The target is an EfeO-type cupredoxin-like domain-containing protein from Myxococcia, possibly a single domain of it. The site is a patch of beta strands, rich in glutamate and bordered by loops, and the binder is an antibody Fv.

Target sequence: MRTTNGSRTRARSALALVALIAAAVGCHGPMHGGHHGFTSDTGTIQVVTTEIGGKNVFIPSTIVVTSGHPVKLSIFNTTDVPHGFAIPALNVAEVLPAKAEHEIELPALEGHQVLQIKCHLHEKHRTATLVVLPAREGH

Starting Fv: VH: EVKLEESGGGLVQPGRSMKLSCVASGFDFSTGTVNWVRQSPEKGLEWIAQIYKKSRNYETYYSDSVKGRFTISRDDSKSSVYLQMKNLRSEDMGIYYCTWKRFSKVNWGQGTSVTVSS VL: DVVMTQTPLSLPVSLGDQASISCRSSQSLNPRYGPYKVHWYLQKPGQSPKLLIHRNSIRLSGVPDRFSGSGSGTDFTLKISRVEAEDLGVYFCSQEYFGRSTFGGGTKLELK

The predicted pose of the binder on its target:
């Protein structure tokens, strides 16, 4: 997993991360007993927390999921300090170690919700939004 | 078939050393966190050590009962985890399980027996 | 380390009974928005433990809905609404905090 140092001009690092995420989600052929990348239970949503222009942000800032299944998140903290990942409405708070991935599983959620995601370690960290839609075709 | 298979247990004298191994098959071992857990009649289940995956910098943790005597390590190219046990004591006796976890997926081995006896 | 105290040690039941197993931690497991990283396992004779409930309340795939987990702070409960023969065995709770884990002492669910 390659990370950027928060530089806004490191497009090749961002492209490498996106390519790695796509490969991990299931562009691969299956392994015996392993994951196939197209079921709702095997999809892992990739999130990054990073610093852009002096501000701490989550990327993407809007995370869209479908209801009815546990939500699996992979959150990579590109910064050199710990950050928080909290969803107060769900009583979720996780510490994201510096320069490392942290995986979080949320329980199955009811649809038609819009929930705030915040850093509970840094009050000025920009927030993000978790949108829970009812199940749709292909999800 | 998803499988974790422990080996390396047996009879050992107090004060001696032993190394346990655990080999995974049927799943991507490198994507999860690995633990050693032991079970004895006196203490029940007891967590021993944890090693994180590469994306968490292979960070390790130990229970206080073994810290300084035991070392956990992993080799993802061999889908294997190890427990090096030094200065064994009678209270270290039991069945040792390796476990693998990612999200809500948890795999347990069948265990390897460690007997510490003079 | 956090101590997990399980009660009862033995729980005799008849098939069809409701069963309730308690696990209490020596420290609050609930920081401000905190995760309830309490897990429940069943160990049948001659087998390794099998995870039933992840993170307090999430049933694993294949675990019947008669199993439910709940709790907060220091007090956590596993409930079985209607005990079946396949549910007999020893139940363990565990907690997980910053890479360290501890287990409860176990509760044997057995026929009267």
């Amino acid at each position: 997993m390659r990370t950027t140092n928060g530089s806004r001009t490191r497009a090749r690092s961002a492209l490498a991360l996106v390519a790695l995420i796509a490969a991990a989600v299931g562009c691969h052929g299956p392994m015996h007993g392993g994951h196939h990348g197209f079921t709702s239970d095997t999809g892992t949503i990739q999130v990054v927390t990073t610093e852009i222009g002096g501000k701490n942000v989550f990327i993407p800032s809007t995370i869209v999921v479908t209801s009815g299944h546990p939500v699996k998140l992979s959150i990579f903290n590109t910064t050199d300090v710990p950050h928080g990942f909290a969803i107060p409405a769900l009583n979720v708070a996780e510490v994201l170690p510096a320069k490392a991935e942290h995986e979080i599983e949320l329980p199955a959620l009811e649809g038609h919700q819009v929930l705030q995601i915040k850093c509970h370690l840094h009050e000025k960290h920009r927030t993000a939004t978790l949108v829970v839609l009812p199940a749709r075709e292909g999800h | 078939e998803v499988k974790l298979e422990e080996s390396g247990g047996g009879l050992v004298q107090p004060g001696r050393s032993m190394k346990l191994s655990c080999v995974a098959s049927g799943f991507d071992f490198s994507t999860g966190t690995v633990n050693w857990v032991r079970q004895s009649p006196e203490k029940g289940l007891e967590w021993i050590a944890q090693i994180y995956k590469k994306s968490r910098n292979y960070e390790t943790y130990y229970s206080d009962s073994v810290k300084g005597r035991f070392t956990i390590s992993r080799d993802d190219s061999k889908s294997s985890v190890y427990l090096q046990m030094k200065n064994l004591r009678s209270e270290d006796m039991g069945i040792y399980y390796c476990t693998w976890k990612r999200f809500s997926k948890v795999n347990w081995g069948q265990g390897t027996s460690v007997t510490v006896s003079s | 380390d956090v101590v997990m105290t399980q009660t009862p040690l033995s729980l005799p039941v008849s098939l069809g009974d409701q069963a309730s197993i308690s696990c209490r931690s020596s420290q609050s497991l609930n920081p401000r928005y905190g995760p309830y990283k309490v897990h429940w396992y069943l160990q049948k004779p001659g087998q390794s433990p099998k995870l039933l409930i992840h993170r307090n309340s999430i049933r694993l795939s294949g675990v019947p809905d008669r199993f439910s987990g709940s709790g907060s702070g220091t007090d956590f409960t596993l409930k079985i609404s209607r005990v079946e023969a396949e549910d007999l065995g020893v139940y363990f709770c565990s907690q997980e905090y910053f890479g360290r884990s501890t287990f409860g002492g176990g509760t044997k669910l057995e026929l009267k």

All structures and outcomes here are computed: a model's assessment of the interface, rather than an assay, settles each comparison. Numbering runs sequentially along each chain, not by an antibody scheme. The heavy chain mainly faces target Glu101 to Glu105, while the light chain sits around target Ala93, Glu94 and Pro107. Each mutant is made from, and compared with, the best design so far, called the parent sequence.

The first mutant, heavy-chain p.Phe103Asn, gives a large predicted loss. This CDR-H3 phenylalanine rests against target Lys72, Glu103, Ile104 and Glu105, and with asparagine there the Fv cannot be placed reliably. Even charged side chains have hydrocarbon stems, and a broad ring probably covers them much better than a small polar amide.

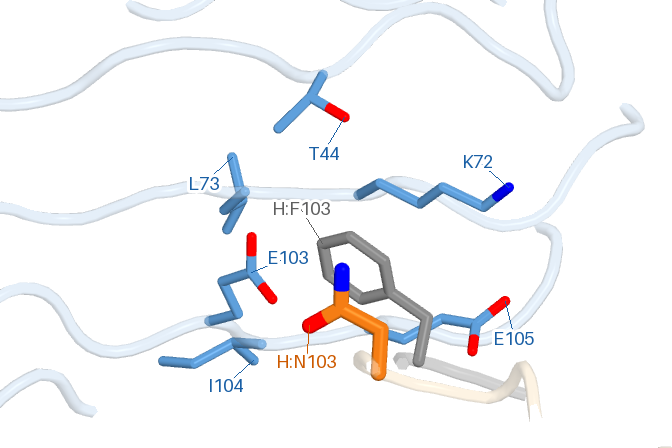
Heavy-chain p.Phe103Asn is overlaid on the parent pose, with the old side chain gray, the new one orange and target residues, including Lys72 and Glu103 to Glu105, blue. Dashes in these pictures mark polar contacts in a single prediction; the discussion ignores those that don't recur across predictions.

With heavy-chain p.Thr31Leu and p.Ser55Thr plus light-chain p.Ile58Asn and p.Tyr97Phe, predicted affinity increases. Heavy-chain Thr55 retains a hydroxyl and keeps serine's packing and hydrogen bonds with target Glu101, including one between backbones. Heavy-chain Leu31 still only grazes target Glu103, light-chain Asn58 still lies against target Pro107, and light-chain position 97 has no lasting contact either way. The pose shifts, however, and light-chain Arg32 gains a backbone hydrogen bond to target His120 and packing against Leu121. That may explain the gain, though no single replacement can be credited. All four are carried forward.

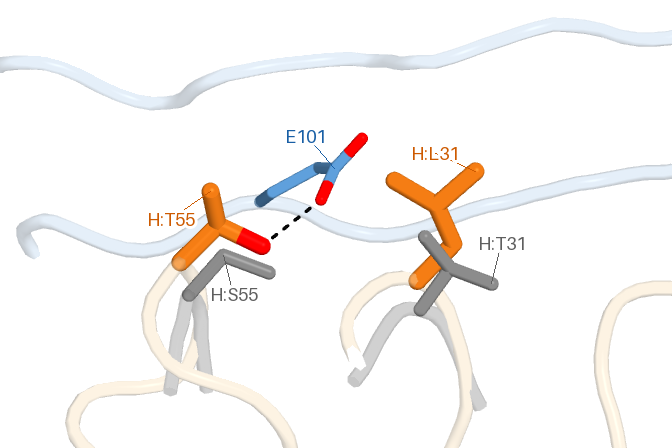
Heavy-chain p.Ser55Thr and p.Thr31Leu are shown with target Glu101.

Light-chain p.Tyr36Asn, in CDR-L1, makes a better predicted binder and joins the parent sequence. Neither the ring nor the smaller amide touches the target consistently, and light-chain Phe98 loses its packing against target Val95, so the contacts do not explain this improvement.

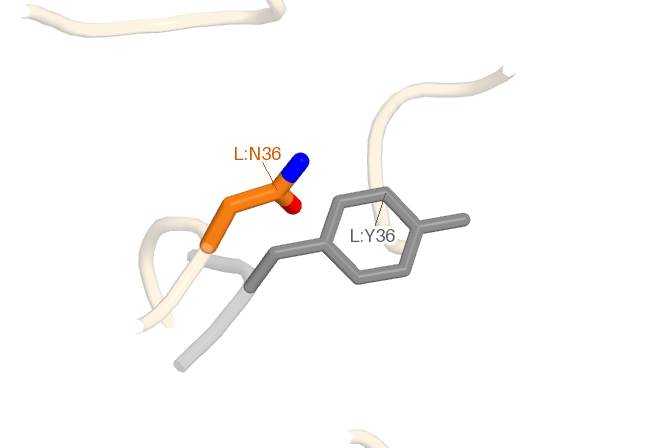
Light-chain p.Tyr36Asn is shown, with no target residue near enough to draw.

The light-chain p.Arg32Tyr mutant is expected to be a weaker binder, so arginine stays. Tyrosine preserves the backbone hydrogen bond to target His120 and the contact with Leu121, and even adds packing against Val95. Elsewhere, heavy-chain Arg56 loses its hydrogen bond to target His102. Extra local packing may therefore come at the expense of fit across the interface.

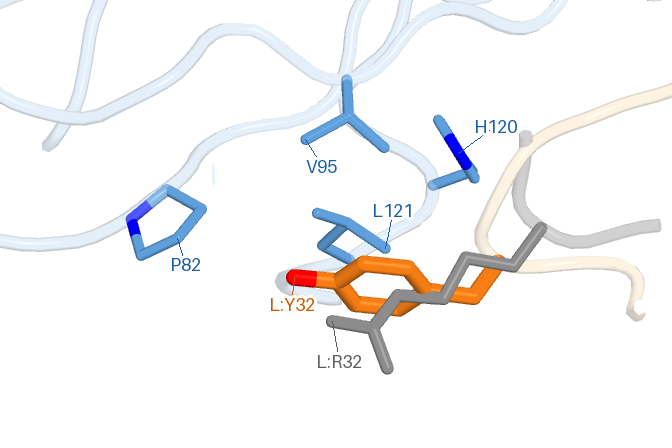
Light-chain p.Arg32Tyr appears beside target Pro82, Val95, His120 and Leu121.

Pairing heavy-chain p.Lys53Tyr with p.Arg102Tyr brings a large predicted loss. In the parent sequence, the lysine forms salt bridges with target Glu101 and Glu103, and the arginine with target Asp41 and Glu103. The mutant has no dependable pose. Removing two positive charges from this acidic patch is the likely cause, although their separate shares are unknown.

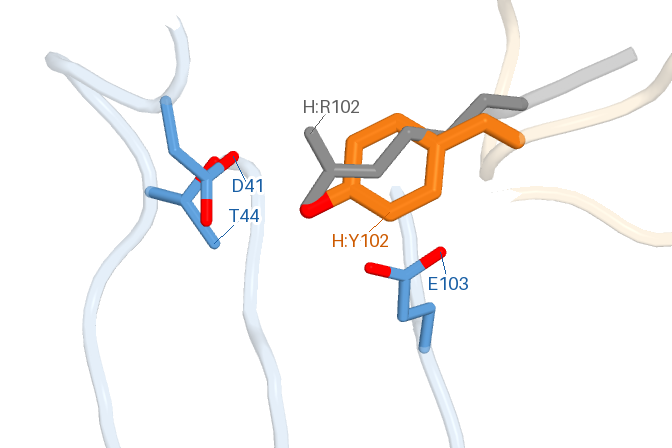
Heavy-chain p.Arg102Tyr is superimposed on the parent pose near target Asp41, Thr44 and Glu103.

When heavy-chain p.Arg56His is combined with light-chain p.Arg32His, p.Gly34Thr and p.Pro35Arg, predicted affinity decreases sharply. Heavy-chain Arg56 normally hydrogen bonds to target His102 and the Glu101 backbone, while light-chain Arg32 reaches target His120 and Leu121. Histidine, shorter and mostly neutral, may substitute poorly for either. Light-chain Gly34 and Pro35 only brush target Ala93 and Asn91 but could shape CDR-L1. No reliable complex emerges, and the four effects cannot be separated.

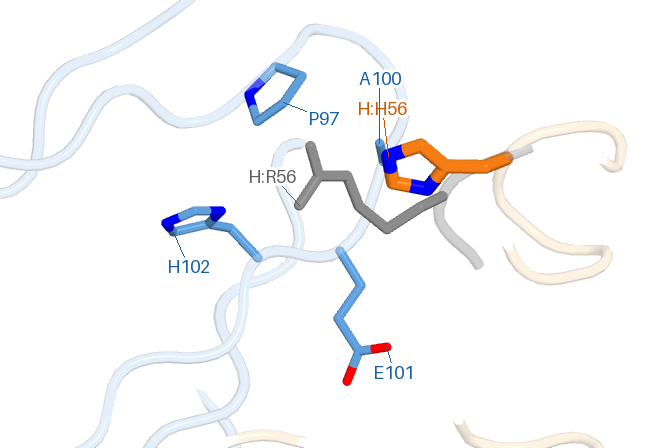
Heavy-chain p.Arg56His is laid over the parent pose beside target Pro97, Ala100, Glu101 and His102.

Light-chain p.Pro31Met alone yields a much poorer predicted binder. Proline just skims target Ala93, and methionine finds no stable contact. The pose moves: light-chain Arg32 loses target His120 and Leu121, and light-chain Tyr33 leaves target Val95 for Ala86, Pro88 and Ala93. Proline's constrained backbone probably matters because it positions these neighbours.

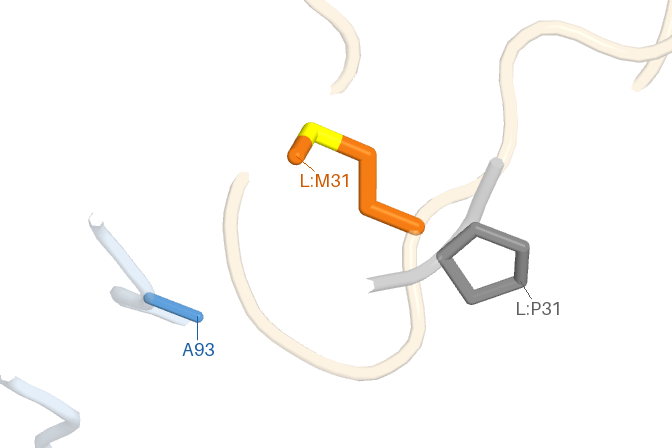
Light-chain p.Pro31Met is shown with target Ala93.

Heavy-chain p.Arg56Ile with light-chain p.Arg32Ser is expected to be a far weaker binder. One arginine serves target Glu101 and His102, the other target His120 and Leu121, and without them the placement becomes uncertain. Isoleucine's side chain cannot hydrogen bond and serine has little reach, so either could contribute.

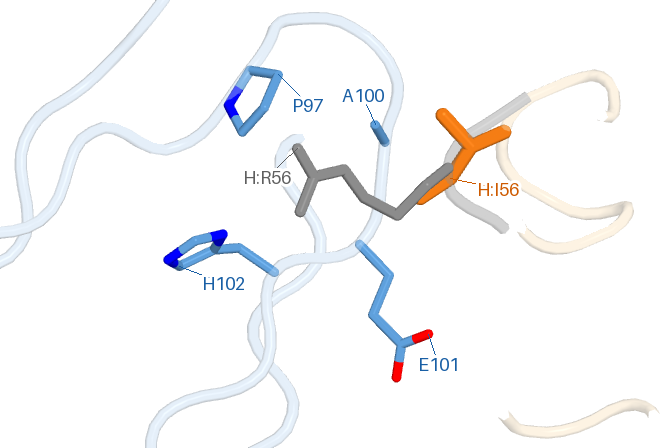
Heavy-chain p.Arg56Ile is overlaid on the parent pose with target Pro97, Ala100, Glu101 and His102.

For heavy-chain p.Phe103Leu plus light-chain p.Arg32Tyr, the result is a large predicted loss, with no trustworthy pose. The tyrosine, facing target His120 and Leu121, is already unfavorable alone, but less severely. That suggests leucine adds damage, perhaps because it cannot match the flat ring's coverage of target Lys72 and Glu103 to Glu105.

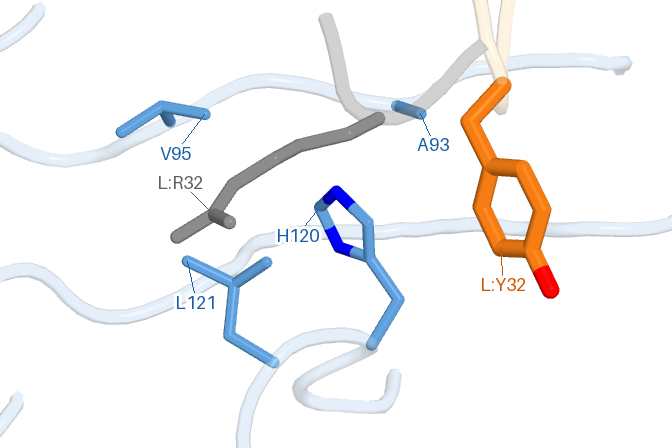
Light-chain p.Arg32Tyr is placed on the parent pose near target Ala93, Val95, His120 and Leu121.

Heavy-chain p.Phe103Ile and light-chain p.Pro31Leu together make a far poorer predicted binder. A branched aliphatic group replaces the ring that lies over target Glu103 to Glu105, and CDR-L1 gives up its proline near target Ala93. The Fv finds no convincing position. Both sites are sensitive in single mutants, so either or both may be responsible.

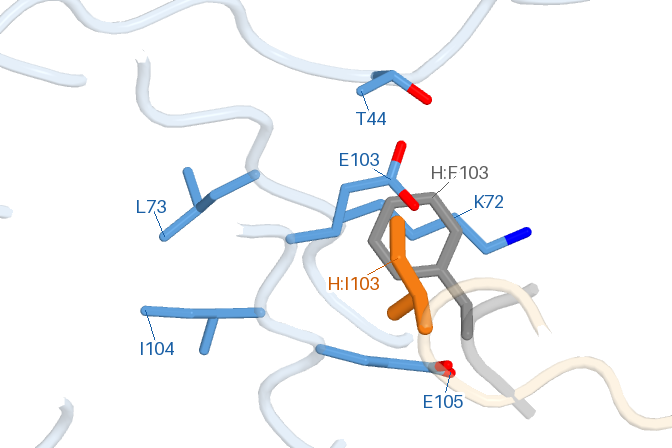
Heavy-chain p.Phe103Ile is superimposed on the parent pose, with target Lys72 and Glu103 to Glu105 among the residues drawn.

Light-chain p.Leu29Tyr and p.Phe98Leu produce a predicted gain, and both enter the parent sequence. These CDR-L1 and CDR-L3 positions have no persistent target contact before or after. An indirect effect on loop packing is conceivable, but the contacts offer no explanation and single out neither replacement.

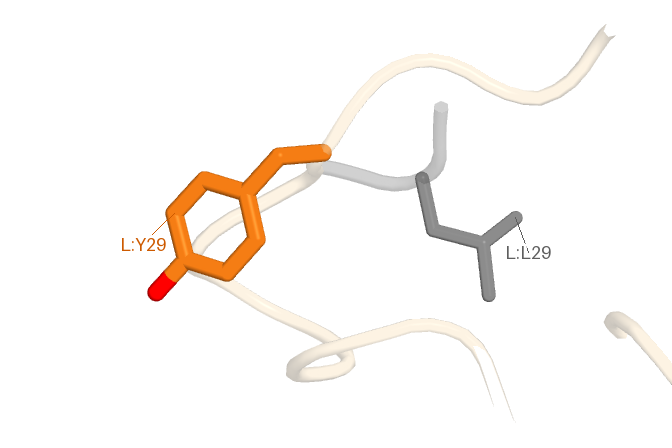
Light-chain p.Leu29Tyr is shown with the earlier binder laid onto the new pose and no target residue within drawing range.

With heavy-chain p.Thr55Leu and light-chain p.Arg55Gly, predicted affinity is essentially unchanged, and neither is kept. Leucine loses threonine's side-chain hydrogen bond to target Glu101 but preserves the packing and the bond between backbones. Glycine removes a CDR-L2 salt bridge to target Glu94. Both lost interactions seem dispensable, perhaps partly because light-chain Lys37 also pairs with that glutamate, though opposing effects could be cancelling.

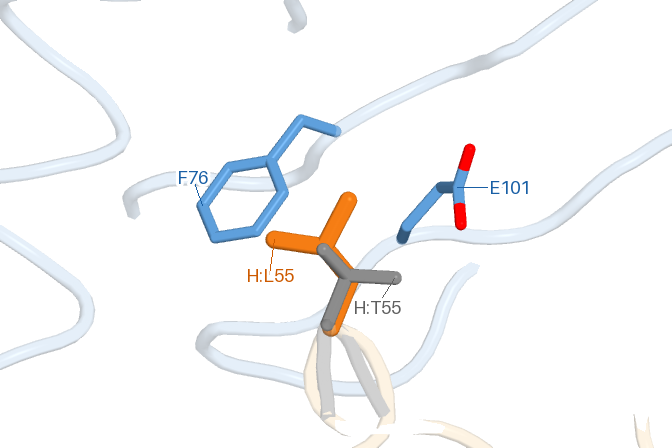
Heavy-chain p.Thr55Leu appears with target Phe76 and Glu101, the earlier binder laid onto the new pose.

Combining heavy-chain p.Arg102Leu with light-chain p.Arg55Phe causes a large predicted loss. Hydrophobic groups replace the arginines that pair with target Glu103 and Glu94, respectively, and no reliable pose remains. Since the previous mutant tolerates losing light-chain Arg55, suspicion falls on the heavy-chain replacement, although bulky phenylalanine could cause trouble that glycine does not.

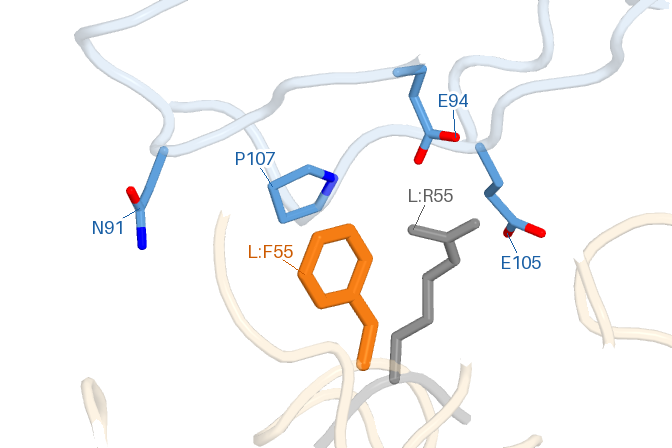
Light-chain p.Arg55Phe is shown with target Asn91, Glu94, Glu105 and Pro107.

A mutant carrying heavy-chain p.Thr55Leu, p.Arg56Glu and p.Asn57Asp with light-chain p.Tyr33Ala is expected to be a much weaker binder. It puts two negative charges into CDR-H2, where the arginine engages target Glu101 and His102 and the asparagine lightly meets target Ala98 to Ala100. Repulsion from the acidic strand is plausible. Alanine also removes the ring that covers target Val95, and the complex is too uncertain to apportion blame.

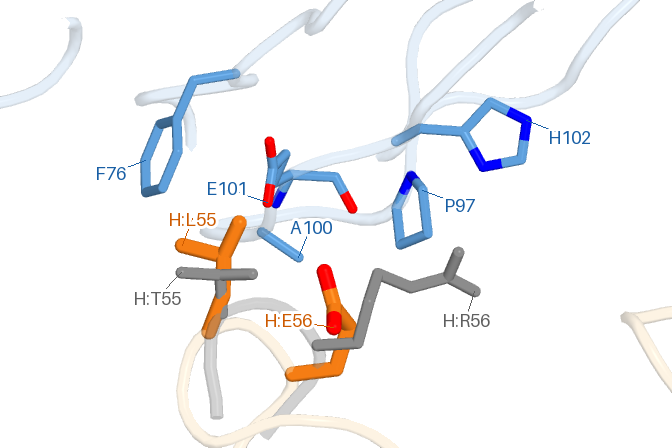
Heavy-chain p.Arg56Glu and p.Thr55Leu are overlaid on the parent pose near target Phe76, Pro97, Glu101 and His102.

After heavy-chain p.Leu31Pro, p.Thr55Ile and p.Phe103Leu plus light-chain p.Gly34Arg, predicted affinity decreases steeply. The CDR-H3 ring is gone again, as is the hydroxyl facing target Glu101. The other two positions have only marginal contacts, with target Glu103 and Ala93, but adding proline or removing glycine could distort their loops. With no credible pose, these remain possibilities.

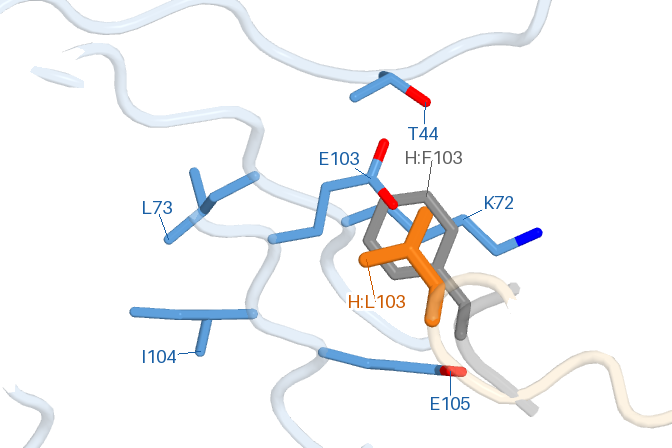
Heavy-chain p.Phe103Leu is laid over the parent pose beside target residues including Lys72 and Glu103 to Glu105.

On its own, light-chain p.Gly34Leu gives a large predicted loss. Glycine has only a glancing contact with target Ala93; leucine holds none, and the pose shifts. The loop probably needs glycine's small size or its access to unusual backbone angles.

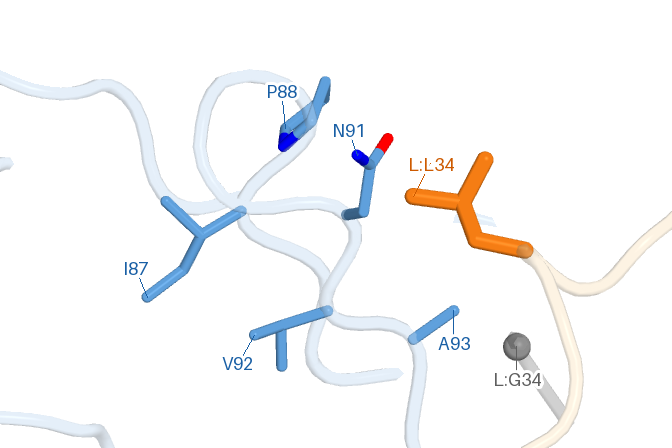
Light-chain p.Gly34Leu appears with target Ile87, Pro88, Asn91, Val92 and Ala93.

Light-chain p.Gly34Leu together with p.Pro35Thr is also a much poorer predicted binder. Neither new residue keeps a target contact, so proline's packing against target Asn91 disappears, and light-chain Arg32 loses its backbone hydrogen bond to target His120. Altered CDR-L1 geometry is again a reasonable inference.

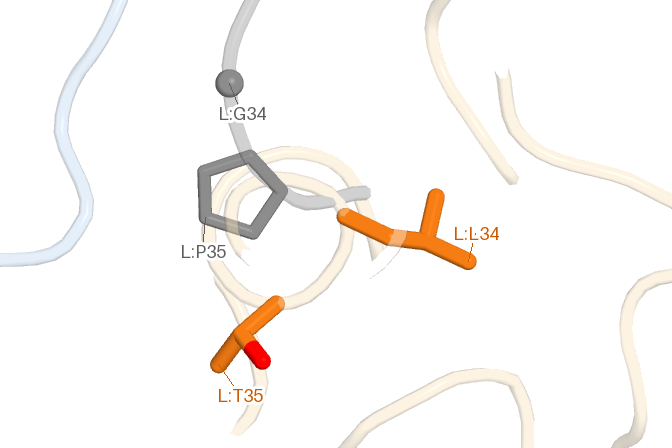
Light-chain p.Gly34Leu and p.Pro35Thr are shown with the earlier binder laid onto the new pose and no target residue close enough to draw.

The best design overall carries heavy-chain p.Thr31Leu and p.Ser55Thr with light-chain p.Leu29Tyr, p.Tyr36Asn, p.Ile58Asn, p.Tyr97Phe and p.Phe98Leu. It is a far better predicted binder than the starting Fv, and its interface is modelled with confidence.

Final Fv: VH: EVKLEESGGGLVQPGRSMKLSCVASGFDFSLGTVNWVRQSPEKGLEWIAQIYKKTRNYETYYSDSVKGRFTISRDDSKSSVYLQMKNLRSEDMGIYYCTWKRFSKVNWGQGTSVTVSS VL: DVVMTQTPLSLPVSLGDQASISCRSSQSYNPRYGPNKVHWYLQKPGQSPKLLIHRNSNRLSGVPDRFSGSGSGTDFTLKISRVEAEDLGVYFCSQEFLGRSTFGGGTKLELK

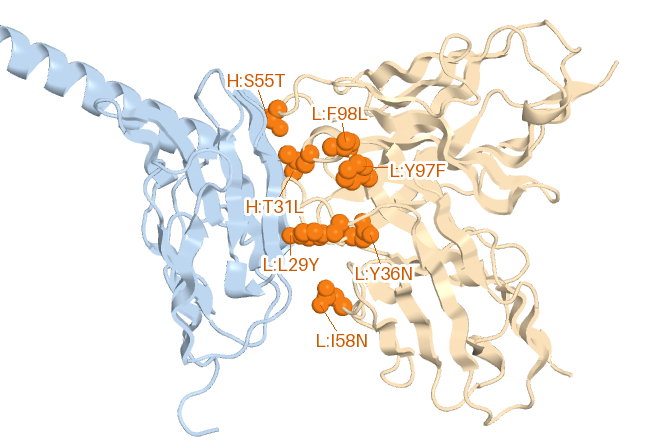
The whole final complex is shown with the target pale blue, the binder pale orange and side chains that differ from the start as orange spheres.

For this target, the predictions favor positive charges and an aromatic ring along the strand from Glu101 to Glu105. Heavy-chain Lys53 and Arg102 supply salt bridges, and heavy-chain Arg56 hydrogen bonds to target Glu101 and His102, though the evidence for keeping each comes from combined mutants. Heavy-chain Phe103 supplies the ring: asparagine alone is a large predicted loss, as is every combination containing leucine or isoleucine there. Heavy-chain Ser104 adds hydrogen bonds to target Glu105 but is untested, while heavy-chain position 55 pairs through its backbone and appears less particular about its side chain.

On the light chain, the predictions favor a CDR-L1 that holds Arg32 against target Val95, His120 and Leu121, with light-chain Tyr33 on target Val95 and light-chain Pro35 on target Asn91. Light-chain Pro31 and Gly34 are worth preserving despite their faint contacts, probably for loop shape. Light-chain Lys37 and Arg55 both pair with target Glu94, and the arginine looks negotiable. The changes to avoid are neutralizing or reversing the heavy-chain charges, removing the CDR-H3 ring, and replacing the proline and glycine that seem to shape CDR-L1. The predicted gains come from conservative or peripheral replacements that leave those features in place.